# A nanobody against a Lacal_2735 family protein

The target is a small Lacal_2735 family protein from Nonlabens, or possibly one domain of it. The site is a helical surface where aromatic and small residues lie among charged ones.

Target sequence: MDSGKEIERVKKQIEIKEKHYTQLISKAFKVAPKDRKWSERLCSIAKELKNEIQQLRIKMEQYQEV

Starting nanobody: QVQLVESGGGLVQAGGSLRLSCAASGYNIENLPVGWFRQAPGKEREGVAAMDFGLRFLLYADSVKGRFTISRDKGKNTVYLQMDSLKPEDTATYYCAAFGFRGRGAVHLQWGQGTQVTVSS

Residues are numbered sequentially along each chain, not by an antibody scheme. Every structure here is modeled, and every verdict on binding is a prediction drawn from that modeled interface, not a measurement.

At the outset, the binder's CDR2 lies against target Y21, I25 and K50, while CDR3 covers the stretch from target R36 to K47. Binder P33, F37, A50 and F99 surround target F29. Each mutant is compared with the parent sequence, the best design up to that point.

## R56S/V107A

The predicted effect of R56S/V107A on affinity is beneficial. In CDR3, alanine keeps the valine's contacts with target C43 and S44, adds E40, and forms a backbone hydrogen bond to S44. A smaller side chain may let the loop approach the helix more closely. Position 56 in CDR2 has no stable contact before or after, but neither change is tested alone, so the credit cannot be divided. Both enter the parent sequence.

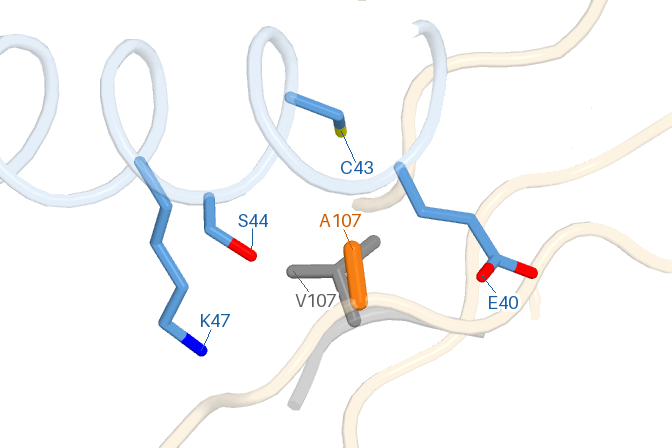
V107A, with the old side chain in gray, the new one in orange, and target E40, C43, S44 and K47 in blue. These views use one predicted model apiece and draw its polar contacts as dashes; the text counts only contacts that most of the models share.

## F99V/F101Y

Introduce F99V/F101Y and the model gives a decline in binding. In CDR3, F99 spans target A28, F29, S39, E40 and C43, whereas valine reaches only F29 and C43. Binder Y101 stays against target K47 and trades packing on C43 for a hydrogen bond to its backbone. Lost coverage at position 99 is a plausible cause, though this pair alone cannot show it. Neither change is kept.

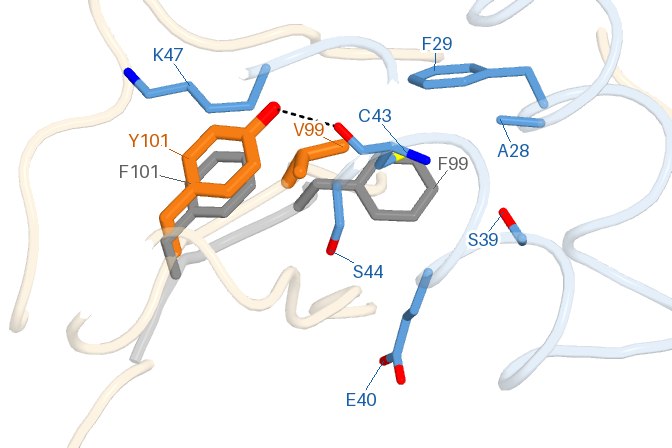
F99V/F101Y among target A28, F29, S39, E40, C43 and K47.

## F57L

The binder with F57L should bind about as avidly as the parent sequence. Leucine at this CDR2 position loses target Y21 but still rests on T22 and I25, and backbone hydrogen bonds appear from binder G105 to target S44 and from binder L109 to target R36. The ring seems dispensable, but with no clear gain, F57 stays.

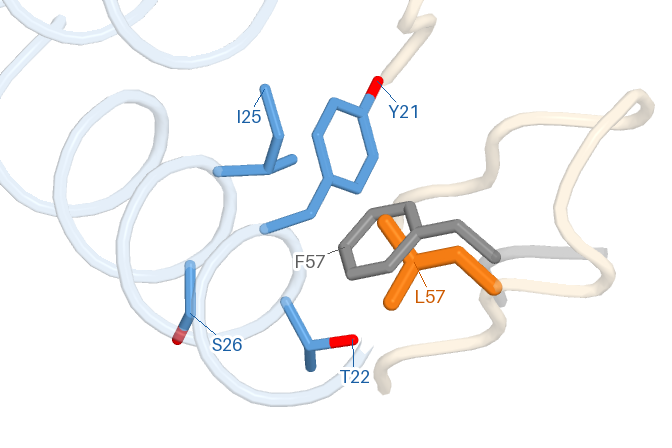
F57L beside target Y21, T22, I25 and S26.

## F57R/F99I

The expected effect of F57R/F99I on affinity is strongly detrimental. The model cannot place this mutant reliably, so there are no new contacts to interpret. Arginine brings a charge where a ring lay on target Y21, T22 and I25, and isoleucine replaces the flat ring between target F29 and C43 with a branched chain. Either could be responsible, and both are discarded.

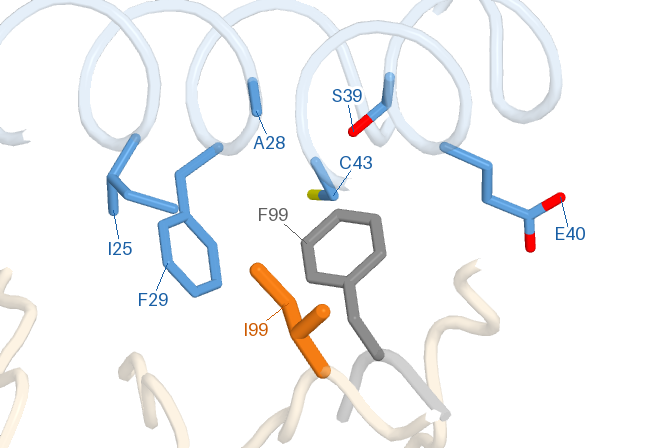
F99I with target I25, A28, F29, S39, E40 and C43.

## F99V

Make F99V alone and the result is a large predicted decline in binding. Valine again holds target F29 and C43 but gives up A28, S39 and E40, apparently too short to fill the space between them. The milder loss with F99V/F101Y suggests that the tyrosine partly compensates in that pair. The parent sequence retains F99.

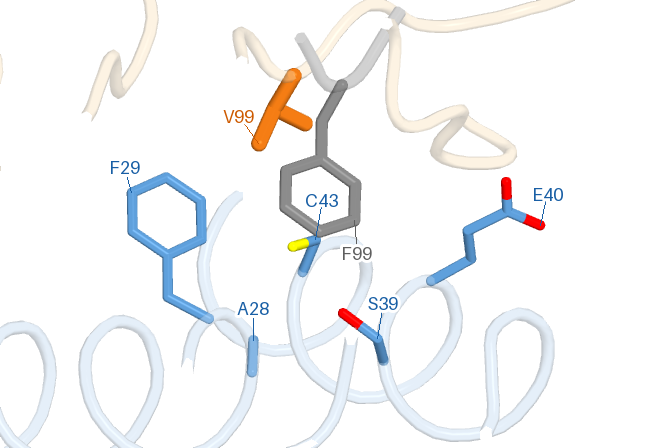
F99V with target A28, F29, S39, E40 and C43.

## L55G

With L55G, the binder is expected to hold the target far more avidly than the parent sequence does. This CDR2 leucine touches target Y21, K50 and I53, while glycine makes no lasting contact. The gain appears nearby, where binder F53 now lies against target Y21, C43 and K47.

Removing the side chain, or giving the backbone glycine's freedom, probably lets the loop seat that ring. This seems to outweigh the losses: target K50 no longer has its backbone hydrogen bond from binder N31 or its salt bridge with binder D52, and binder F57 leaves target Y21. L55G joins the parent sequence.

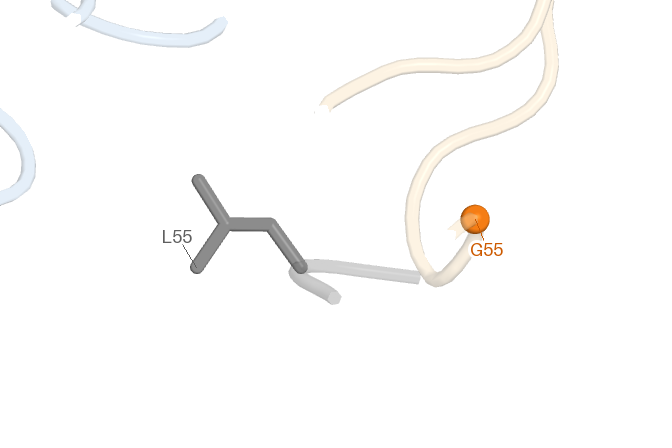
L55G, with the old binder laid onto the new pose.

## F99V in the G55 background

The computed effect of F99V on affinity is again strongly detrimental. Valine now touches only target C43. Binder F53 and F101 lose that same cysteine, and binder P33 loses target F29. New contacts from binder L59 to target F29 and binder G105 to target S44 do not make up the difference. The ring may support its neighbors as well as fill space, and it stays.

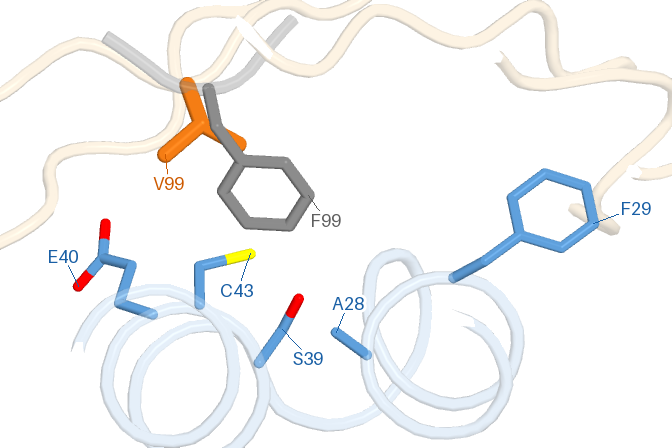
F99V amid target A28, F29, S39, E40 and C43.

## A106T

Introduce A106T and no real shift in binding is predicted. Alanine and threonine both merely graze target S44, so the added hydroxyl and methyl groups appear to find little use at this CDR3 position. The change is not retained.

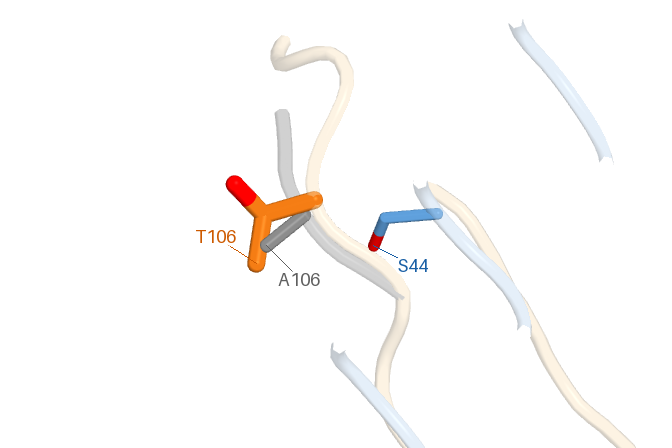
A106T next to target S44.

## V34I/F57N

The V34I/F57N mutant should bind about as well as the parent sequence. Position 34 in CDR1 only brushes target F29 with either side chain. Asparagine at 57 gives up packing on target T22 and I25 and scarcely reaches Y21, while binder D52 picks up target I25. That substitute contact may help explain the tolerance. Neither change is carried forward.

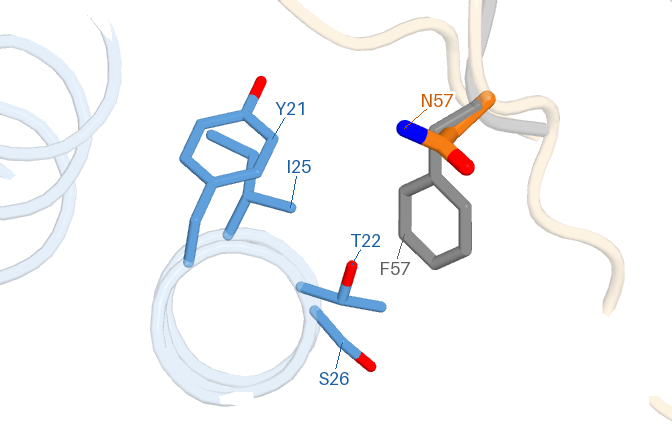
F57N beside target Y21, T22, I25 and S26.

## H108N

No appreciable effect on affinity is expected from H108N. The CDR3 histidine has only a glancing contact with target E40, and asparagine forms a hydrogen bond to target R36. Such a bond may do little more than replace bonds to water. The parent sequence keeps H108.

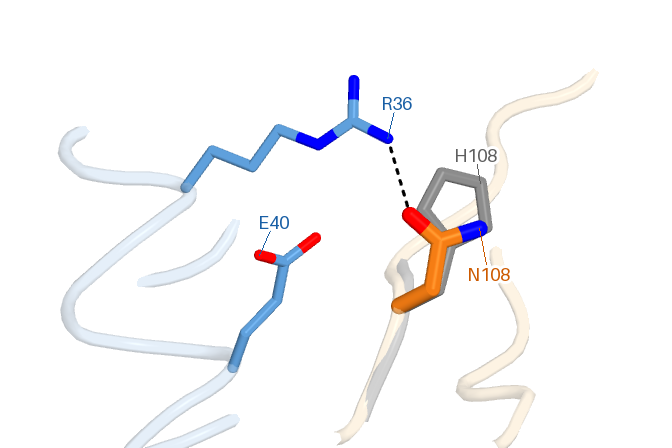
H108N near target R36 and E40.

## F99Y

Put in F99Y and modeled binding stays about level. Tyrosine preserves packing against target F29, S39 and C43, loses it at A28 and E40, and forms hydrogen bonds to S39 and the backbone of A28. The space that suits valine poorly thus seems to accept another aromatic ring, with polar partners available for its hydroxyl. F99 remains in place.

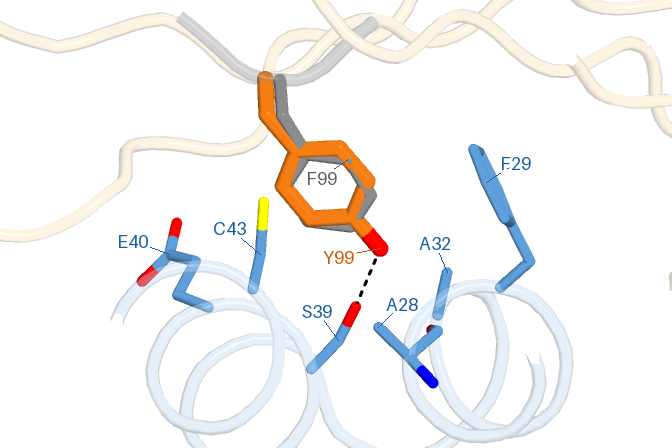
F99Y among target A28, F29, A32, S39, E40 and C43.

## L109Y

The binder with L109Y should bind far less avidly than the parent sequence. In CDR3, L109 fits against target A32, R36 and E40. Tyrosine keeps A32, E40 and the backbone hydrogen bond to E40, but exchanges R36 for C43. Meanwhile binder F99, F101 and P33 lose target S39, C43 and F29, respectively. The larger ring may crowd the center of the interface, at a cost that new packing by binder D52 and L59 does not repay. Leucine is retained.

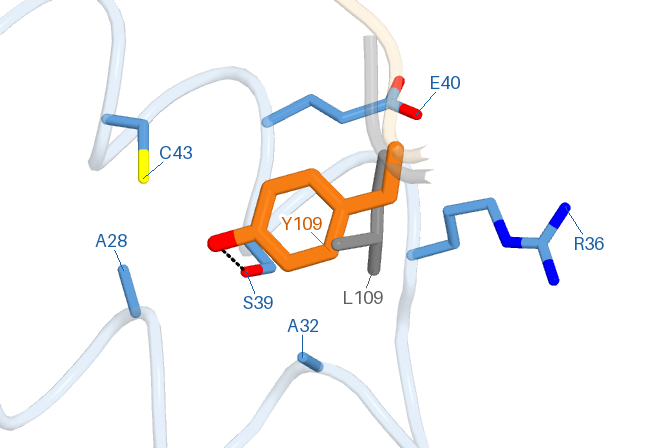
L109Y with target A28, A32, R36, S39, E40 and C43.

## F99L

For F99L, the predicted effect on affinity is detrimental. Of the ring's contacts, leucine keeps only target C43. Binder F101 and A107 lose that residue and binder P33 loses target F29, although binder D52 and L59 gain some packing. Together with the valine and tyrosine results, this suggests that the position needs the reach and flat shape of a ring, beyond hydrophobicity alone. The change is dropped.

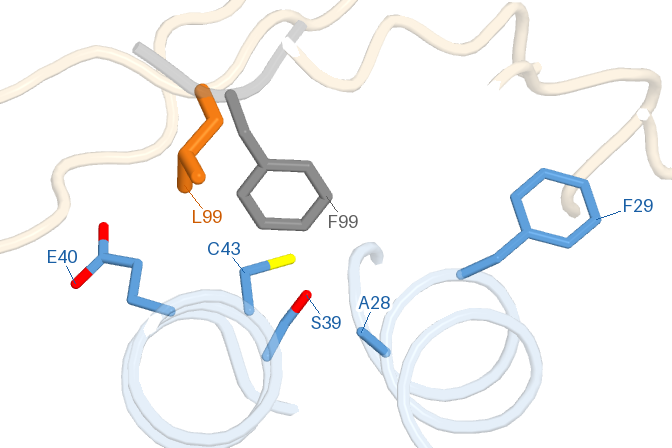
F99L with target A28, F29, S39, E40 and C43.

## A106V/L109R

Introduce A106V/L109R and a decline in binding is predicted. Arginine forms a salt bridge with target E40 and lies along R36 and K37, but it leaves A32, and its backbone hydrogen bond moves from E40 to R36. Binder V106 has no stable contact. Among other rearrangements, binder F101 comes off target C43 and K47. The charge pair may not compensate for the disturbed packing, though this mutant does not separate the two changes. Neither is kept.

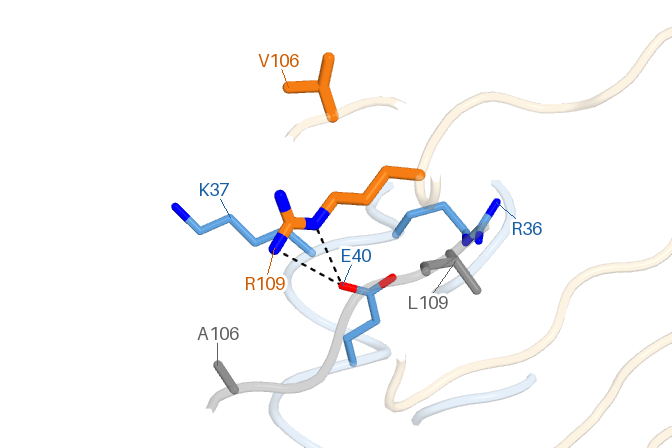
A106V/L109R with target R36, K37 and E40, the old binder laid onto the new pose.

## V34S/A106V

With V34S/A106V, the binder should be about as avid as the parent sequence. Before and after, position 34 only skims target F29 and position 106 only skims target S44. Binder F53 loses target C43 without evident cost. The tolerance of A106V here points toward L109R as the likelier liability in the preceding mutant. The parent sequence is unchanged.

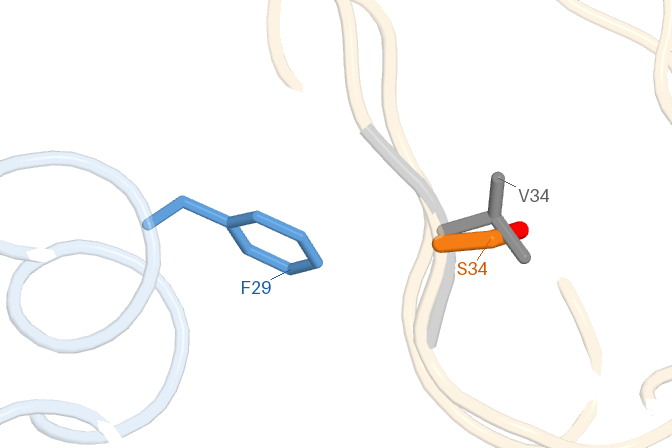
V34S near target F29.

## A107S

Little or no effect on affinity is expected from A107S. Serine loses packing on target C43 but keeps E40 and the backbone hydrogen bond to S44. Either small residue seems to allow this close approach of CDR3, and alanine stays.

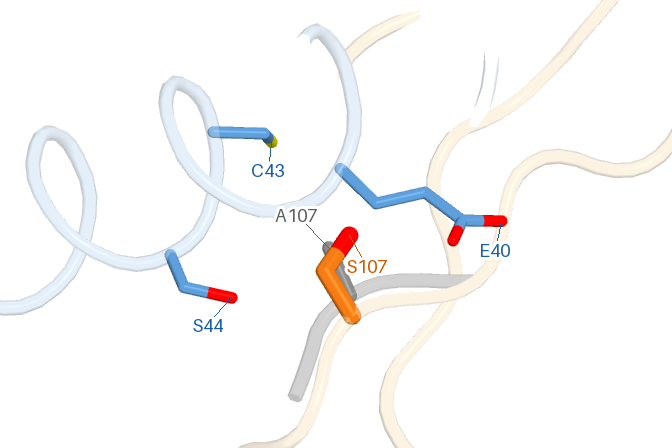
A107S beside target E40, C43 and S44.

## The final design and what the target favors

The best design carries L55G/R56S/V107A. It is predicted to bind far better than the starting nanobody, and its interface is modeled with confidence.

Final sequence: QVQLVESGGGLVQAGGSLRLSCAASGYNIENLPVGWFRQAPGKEREGVAAMDFGGSFLLYADSVKGRFTISRDKGKNTVYLQMDSLKPEDTATYYCAAFGFRGRGAAHLQWGQGTQVTVSS

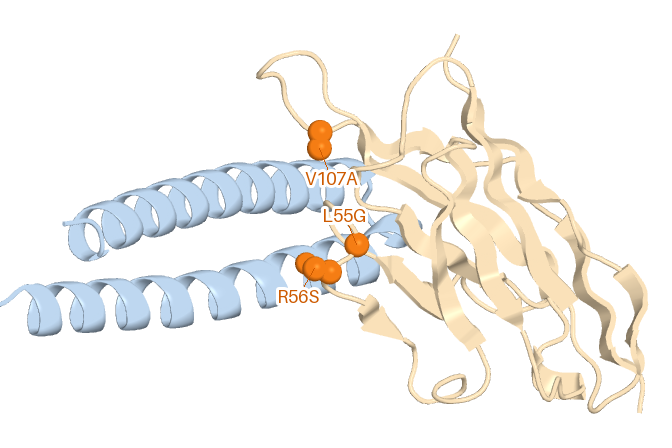
The final complex, with the target in pale blue, the binder in pale orange, and the side chains that differ from the start as orange spheres.

The predictions favor an aromatic ring, phenylalanine or tyrosine, at binder position 99, between target F29, S39 and C43. They favor leucine at 109 against target A32, R36 and E40, and are consistent with a small residue at 107 whose backbone can reach target S44. In CDR2 they favor glycine at 55, apparently because it lets binder F53 settle against target Y21, C43 and K47. Binder P33, F37, A50 and W111 cover the patch around target F29, A32 and P33, although their own preferences are untested.

The changes to avoid, by these predictions, are aliphatic replacements at binder position 99, tyrosine at 109, and probably arginine there too. Binder positions 34, 106 and 108 appear tolerant of the residues tried, as does 57 of leucine or asparagine. Overall, the modeled site rewards well-seated rings and closely fitting loops more than added side-chain hydrogen bonds or salt bridges.